# Fitting a nanobody to a PTS EIIB domain

A glutamate on a helix stands out at this site, an acidic side chain among small nonpolar residues and proline-bearing loops. It belongs to our target, a PTS EIIB type-1 domain-containing protein from Cellulomonas. All structures and binding effects here are computed, not measured, and may be mistaken.

The target: MDRDRGRGAVPRAARGTARGGGGGDVNDPGVSDEEIARALVALVGGVGNIEAVTSCAVRVRFVLRDFGAVDEDGVRGVPGVVMVARQAGQFQVVLGGRAIPVLRAVRGVLGA

The starting nanobody: EVQLVESGGGLVQAGGSLRLSCVASGITISDRMMAWYRQPPGNERDWVATIFESLTRYADSVKGRFTVSRDNAKNTLYLQMNSLEPEDTATYYCWDIRDDIWGQGTLVTVSS

Computed backbone of the complex, before any changes:
């Protein structure tokens, strides 16, 4: 799912510094973890449909009240989402290395 | 306040083309994730396309025929629809995911 863009004046050498160099293997200044998180919350049926959210290193996992409210195709449309799965009573979203920071952002949306 | 107003729908023969517009006010569309959805008669809304900056994703059923784009100076999102088929008949909506705001929709009817 990678695409990019930014071609420019960048970082062949600067690599020593992922930071900001960040973690920029995506090289995408506009796709924030918060933007992904807000989209995911909406597409799984909203704050009221989410019973719990957890992650592993690469997935965000939703326990939902009603799985029929999930717009799976819409979730696949979110930049940063690699794939989705329904397993173990959960709706799972594969985000790769962004899973943990996106989980934190989801929890922020839910606590707001 | 945020408003989204779609236009450009109409009656077109199969194989034809239409361009839909979604004019936004109260927000700047260039810094957020925007989407097109469609609702066929008697059915639920289906995801069509998502755009964030230069990143785009499309539903499989429209890939290669539809193109989402935007004109930031006009604060307008576009959906160019080519090679239209009767199955594309639907009311088309734009969606501001961050604020959960939908437009009123514009009807596209594709006749065989």
């Amino acid at each position: 799912m990678d695409r990019d863009r930014g071609r420019g004046a960048v970082p062949r050498a600067a690599r020593g510094t992922a930071r900001g160099g960040g973690g920029g293997d995506v090289n995408d200044p506009g796709v924030s973890d918060e933007e992904i998180a807000r989209a995911l919350v909406a597409l799984v049926g909203g704050v009221g449909n989410i019973e719990a959210v957890t992650s592993c290193a690469v997935r965000v996992r939703f326990v939902l009240r009603d799985f029929g409210a999930v717009d799976e195709d819409g979730v696949r449309g979110v930049p940063g989402v690699v794939m989705v799965a329904r397993q173990a009573g959960q709706f799972q979203v594969v985000l790769g290395g962004r899973a943990i920071p996106v989980l934190r952002a989801v929890r922020g949306v839910l606590g707001a | 306040e945020v408003q989204l107003v779609e236009s450009g729908g109409g009656l077109v023969q199969a194989g034809g083309s239409l361009r839909l517009s979604c004019v936004a006010s109260g927000i700047t569309i260039s810094d957020r994730m925007m989407a097109w959805y469609r609702q066929p008669p008697g059915n639920e809304r289906d995801w069509v396309a998502t755009i964030f900056e230069s990143l785009t994703r499309y539903a499989d059923s429209v890939k290669g025929r539809f193109t989402v784009s935007r004109d930031n100076a006009k604060n307008t999102l576009y959906l160019q629809m080519n090679s239209l088929e009767p199955e594309d008949t639907a009311t088309y909506y734009c969606w501001d995911i961050r604020d959960d705001i939908w437009g009123q929709g514009t009807l596209v009817t594709v006749s065989s």

Numbering is sequential along each chain, without an antibody numbering scheme. That glutamate is target Glu35, and the binder's Arg98, in CDR3, forms a salt bridge with it. In CDR2, binder Arg57 hydrogen-bonds to the target backbone, while Leu55 rests on target Pro79. Each step makes replacements in the best binder so far, the incumbent, and is compared with it.

## 1. Positions 31 and 57

We change aspartate 31 to glycine and arginine 57 to lysine, and predicted affinity holds level. Gly31, in CDR1, only grazes the target. Lys57 keeps arginine's hydrogen bonds to the backbone of target Arg76, Val78 and Val81, so either long, positive donor seems to serve. The starting design stays.

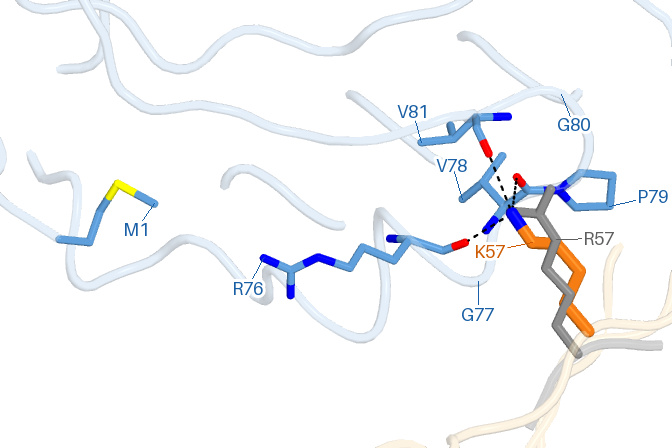
Arginine 57 to lysine near target Arg76, Val78 and Val81, with the old side chain gray, the new orange and the target blue. Throughout, dashed lines are the polar contacts of just the one model drawn; only those that persist from model to model count as bonds in the text.

## 2. Positions 32 and 98

With arginine 32 to histidine and arginine 98 to asparagine, the design badly underperforms in silico. No reliable pose emerges. Arg32 only brushes target Glu35 in the incumbent, but Arg98 makes the salt bridge, which neutral asparagine cannot. Either replacement could be responsible.

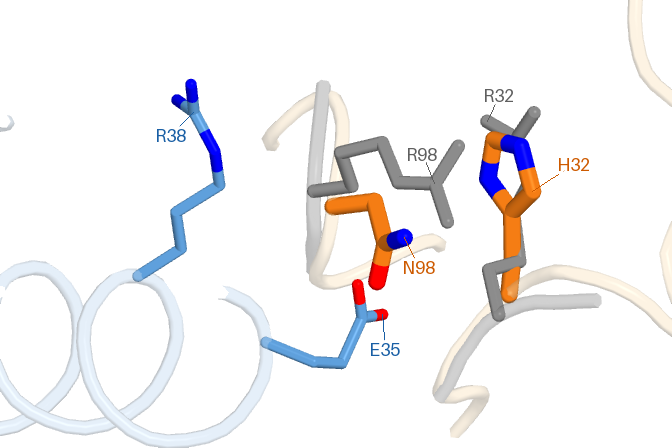
Arginine 32 to histidine and arginine 98 to asparagine, overlaid on the earlier pose by target Glu35 and Arg38.

## 3. Positions 31 and 55

Next come aspartate 31 to glycine and leucine 55 to tryptophan, and predicted affinity rises. Where leucine touches only target Pro79, the broad indole also covers Gly77 and Val78. That plausibly offsets the two hydrogen bonds Arg57 loses as the pose shifts, though tryptophan is not tested alone. Both replacements carry forward.

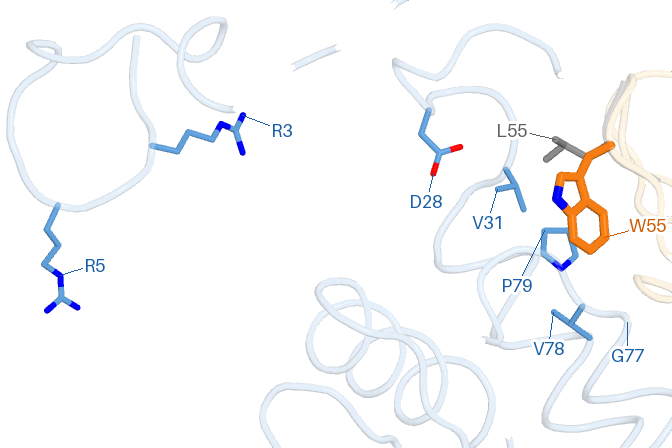
Leucine 55 to tryptophan beside target Gly77, Val78 and Pro79.

## 4. Positions 50 and 55

Changing threonine 50 to tyrosine and tryptophan 55 to tyrosine gives what is expected to be a weaker binder. The tyrosines add hydrogen bonds to the backbone of target Gly74 and Gly77. However, the pose moves, and binder Met33 loses its packing on target Glu35, Ala39 and Val78, perhaps the greater cost. We keep the incumbent.

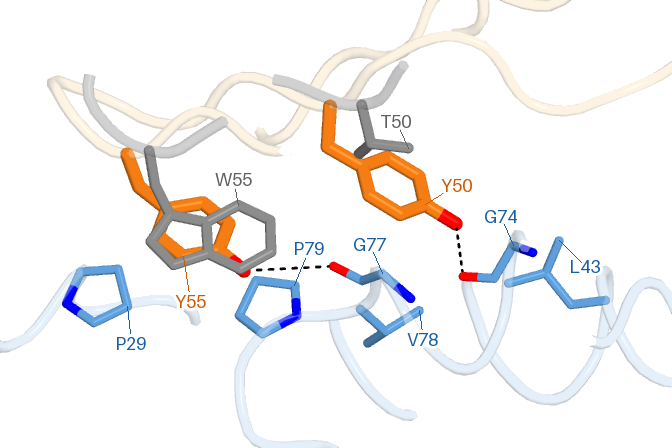
Threonine 50 and tryptophan 55, each to tyrosine, near target Gly74, Gly77 and Pro79.

## 5. Positions 33 and 52

With methionine 33 to isoleucine and phenylalanine 52 to tyrosine, the design outperforms the incumbent in silico. Ile33 keeps target Glu35 and Pro79, trading Ala39 and Val78 for Val31. Tyr52 lies on target Gly30 and Val31, as phenylalanine does. The stiffer, branched isoleucine may fit more snugly, but the credit cannot be divided. Both are retained.

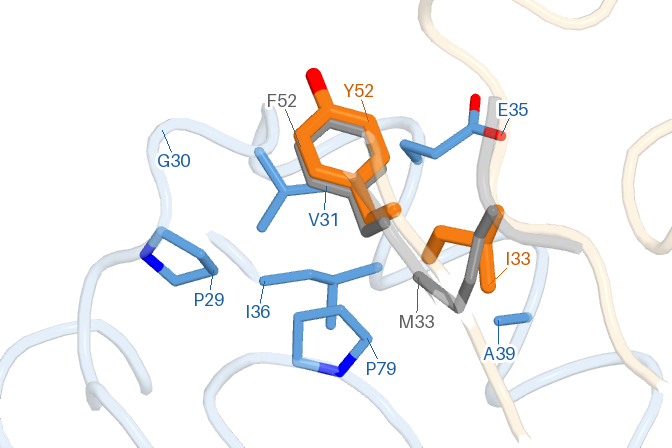
Methionine 33 to isoleucine and phenylalanine 52 to tyrosine, by target Gly30, Val31, Glu35 and Pro79.

## 6. Positions 55 and 98

Tryptophan 55 to phenylalanine, together with arginine 98 to tryptophan, leaves predicted affinity about the same. Phe55 holds target Pro29 and Pro79 but releases Gly77 and Val78. Trp98 gives up the salt bridge and lies against target Glu34, Glu35 and Arg38, so broad packing may substitute for charge. The incumbent stands.

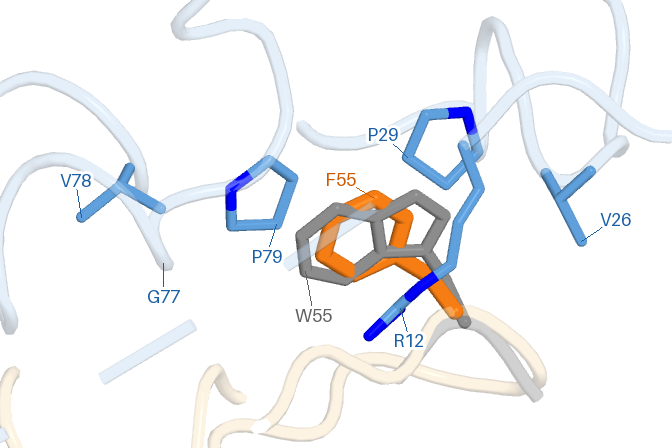
Tryptophan 55 to phenylalanine near target Pro29 and Pro79, with the old binder laid onto the new pose.

## 7. Positions 31 and 98

After glycine 31 to leucine and arginine 98 to lysine, predicted affinity falls sharply. Leu31 stays peripheral. Lys98 touches target Glu35 and Arg38 but makes no salt bridge in the shifted pose, suggesting that positive charge alone cannot replace arginine's reach and flat tip.

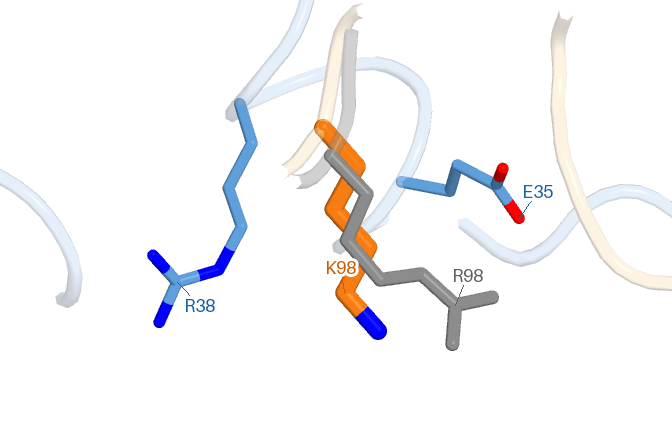
Arginine 98 to lysine by target Glu35 and Arg38, with the old binder laid onto the new pose.

## 8. Positions 33 and 97

Now we try isoleucine 33 to serine and isoleucine 97 to phenylalanine, and expect a much weaker binder. The model finds no dependable pose. Serine may leave a gap between target Val31 and Pro79, or phenylalanine may crowd target Ala39.

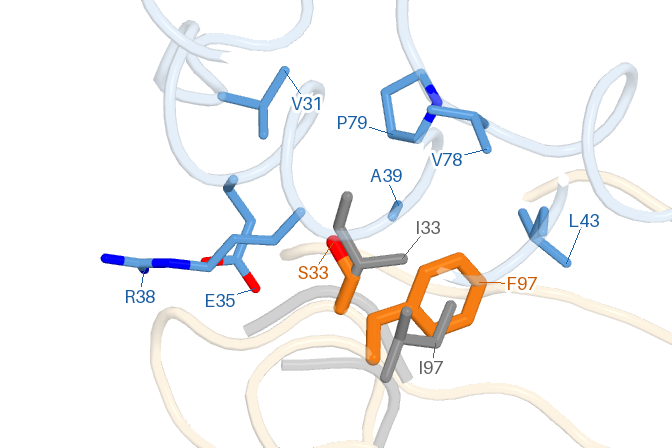
Isoleucine 33 to serine and isoleucine 97 to phenylalanine, overlaid on the earlier pose near target Val31, Ala39 and Pro79.

## 9. Positions 32 and 55

The pairing of arginine 32 to glutamate and tryptophan 55 to methionine underperforms heavily in silico. With the pose uncertain, we can only infer why: Glu32 brings negative charge near target Glu35, and methionine offers the target prolines no ring.

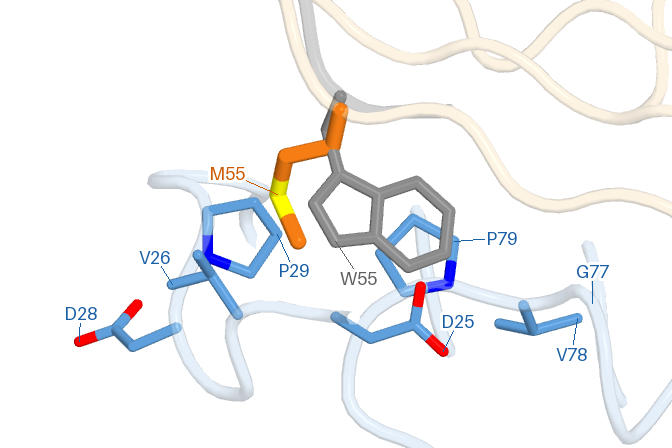
Tryptophan 55 to methionine, overlaid on the earlier pose by target Pro29 and Pro79.

## 10. Positions 50 and 98

Predicted affinity drops steeply with threonine 50 to serine and arginine 98 to leucine. Ser50 gains a hydrogen bond to target Gly77, and Leu98 a backbone hydrogen bond to Arg38. These apparently cannot repay the loss of the salt bridge, of Ile33's hydrogen bond and of Trp95's packing on target Ala42.

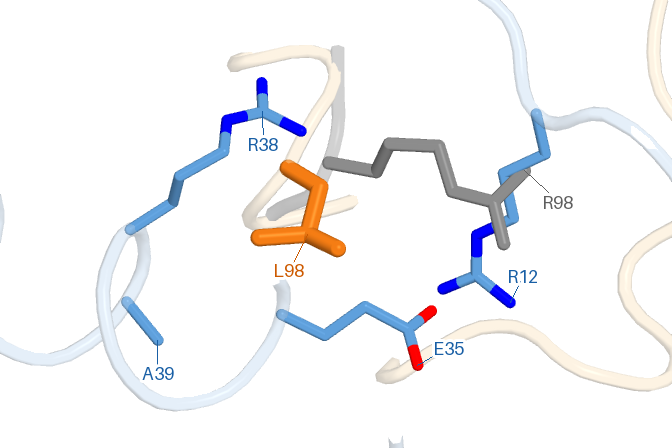
Arginine 98 to leucine near target Glu35, Arg38 and Ala39, with the old binder laid onto the new pose.

## 11. Positions 52 and 57

Take tyrosine 52 to valine and arginine 57 to histidine, and the result is expected to be a far weaker binder. Val52 picks up target Pro79 but leaves Gly30. His57, probably too short, loses the hydrogen bonds to target Arg76 and Val81. Either loss may matter.

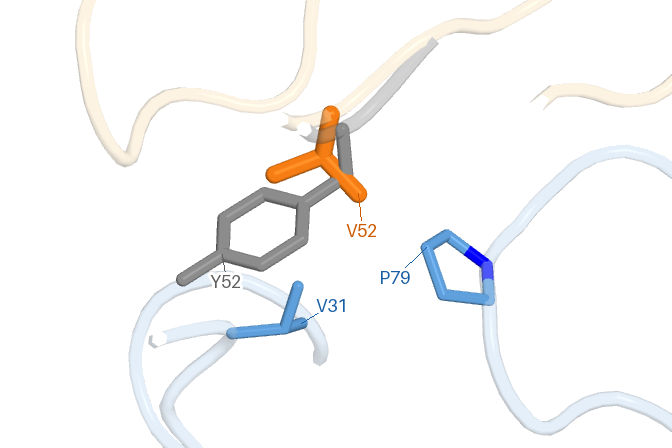
Tyrosine 52 to valine by target Val31 and Pro79, with the old binder laid onto the new pose.

## 12. Positions 31 and 57

Glycine 31 to tyrosine plus arginine 57 to lysine ties with the incumbent in silico. Tyr31 hardly meets the target. Lys57 loses target Val81 and Gly77 but still bonds to the Arg76 backbone, which may be enough. Neither replacement is kept.

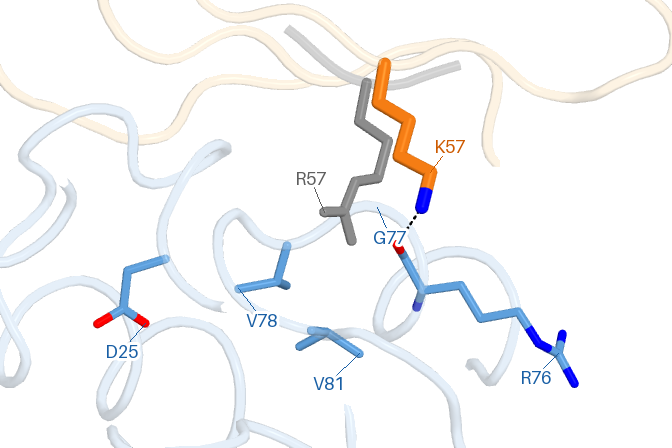
Arginine 57 to lysine near target Arg76, Gly77 and Val81.

## 13. Positions 56 and 98

When we change threonine 56 to arginine and arginine 98 to threonine, predicted affinity falls. Neither residue at 56 makes lasting contact. Thr98 cannot form the salt bridge to target Glu35, and a new one between binder Asp99 and target Arg38 seems only partial compensation.

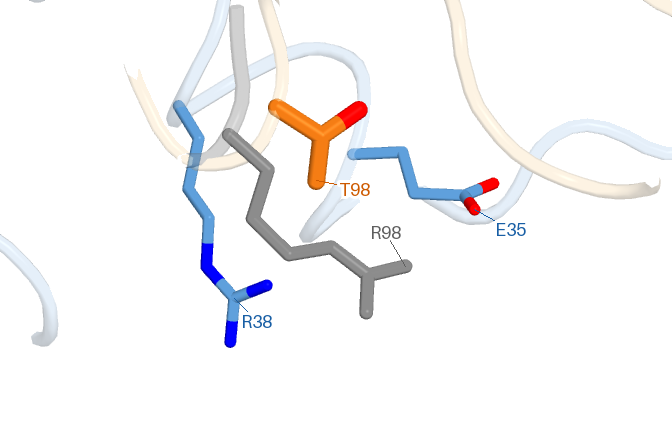
Arginine 98 to threonine beside target Glu35 and Arg38.

## 14. Position 97

Isoleucine 97 to serine, on its own, is expected to give a stronger binder. Serine still touches target Ala39, while binder Trp95 now reaches Ala39, Arg98 packs on Glu35 and Asp100 meets Ala42. The smaller side chain probably lets CDR3 settle against the helix, although Ile33 loses its backbone hydrogen bond. This becomes the incumbent.

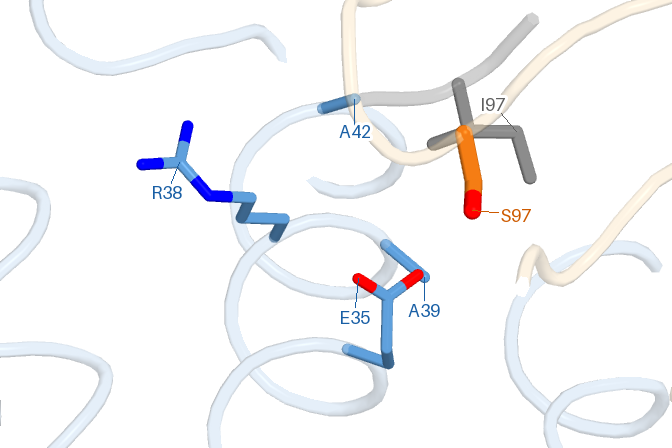
Isoleucine 97 to serine by target Glu35, Ala39 and Ala42.

## 15. Positions 32 and 52

With arginine 32 to tyrosine and tyrosine 52 to glutamate, predicted affinity falls a long way. No trustworthy pose remains. In the incumbent, Tyr52 covers target Pro29, Gly30, Val31 and Pro79 and hydrogen-bonds to Gly30. A carboxylate likely suits that nonpolar patch poorly, though losing Arg32 may contribute.

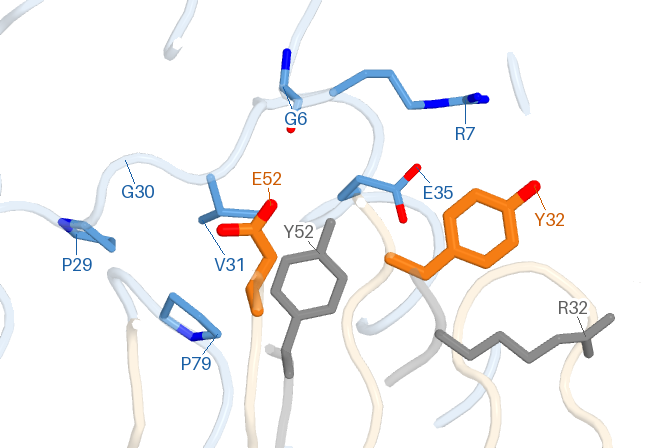
Arginine 32 to tyrosine and tyrosine 52 to glutamate, near target Pro29, Val31 and Glu35.

## 16. Position 33

The single replacement isoleucine 33 to tryptophan underperforms by a wide margin in silico. The model cannot place the binder with confidence. Isoleucine nestles among target Val31, Glu35 and Pro79, a space presumably too tight for an indole.

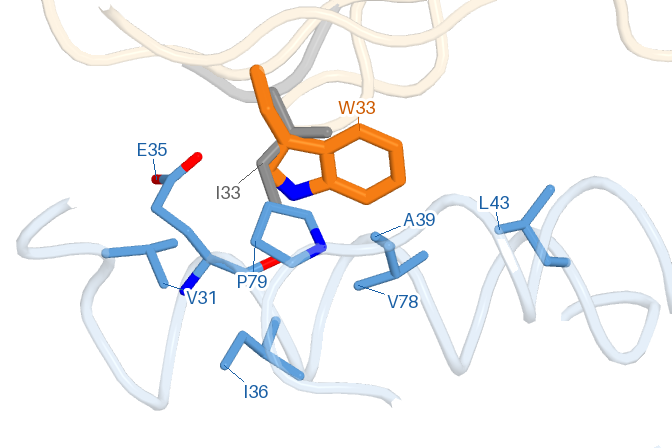
Isoleucine 33 to tryptophan, overlaid on the earlier pose among target Val31, Glu35 and Pro79.

## 17. Positions 31 and 50

From glycine 31 to arginine and threonine 50 to tyrosine, we expect a much weaker binder. The pose is again unresolved. Thr50 sits against target Gly77, where a ring may push the binder out of place, as step 4 also suggests. Arg31's share is unknown.

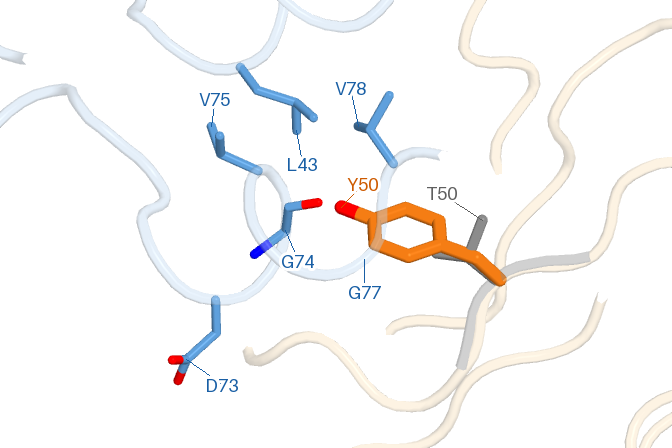
Threonine 50 to tyrosine, overlaid on the earlier pose near target Gly74 and Gly77.

## What this target wants

The best design comes from step 14 and carries Gly31, Ile33, Tyr52, Trp55 and Ser97. Its modelled interface is confident, and its predicted affinity is far above the start.

Its sequence: EVQLVESGGGLVQAGGSLRLSCVASGITISGRIMAWYRQPPGNERDWVATIYESWTRYADSVKGRFTVSRDNAKNTLYLQMNSLEPEDTATYYCWDSRDDIWGQGTLVTVSS

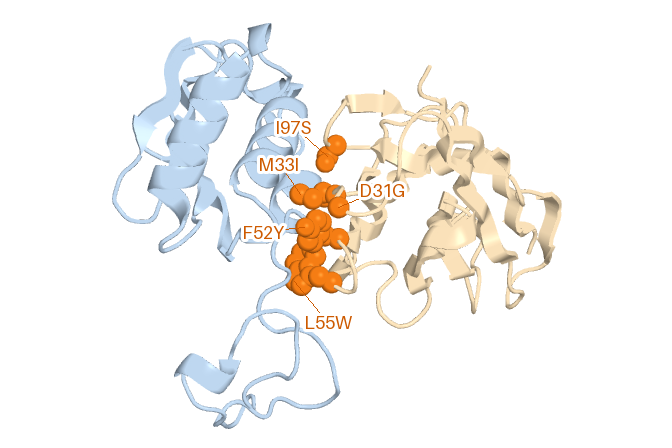
The final complex, with the target pale blue, the binder pale orange and the changed side chains as orange spheres.

The predictions favor aromatic rings at binder positions 52 and 55, over the target's Pro29 and Pro79 loops, and a medium, branched hydrophobe at 33. Position 57 suits arginine or lysine, long enough to reach the target's Arg76 backbone. Position 98 suits arginine paired with target Glu35, although tryptophan holds level in one combination. A small residue at 97 appears to let Trp95 and its neighbors close on the helix. The binder's framework supplies unvaried contacts, Tyr37 with target Asp71 and Trp47 with Asp73, Gly74 and Gly77.

The predictions argue against tryptophan at 33 and, less firmly because those replacements come in pairs, against tyrosine at 50, nonaromatic residues at 52 and 55, and lysine or shorter side chains at 98. Keeping Arg32 also looks prudent: every variant without it loses a reliable pose, though each carries a second replacement and Arg32's faint contact does not explain the pattern.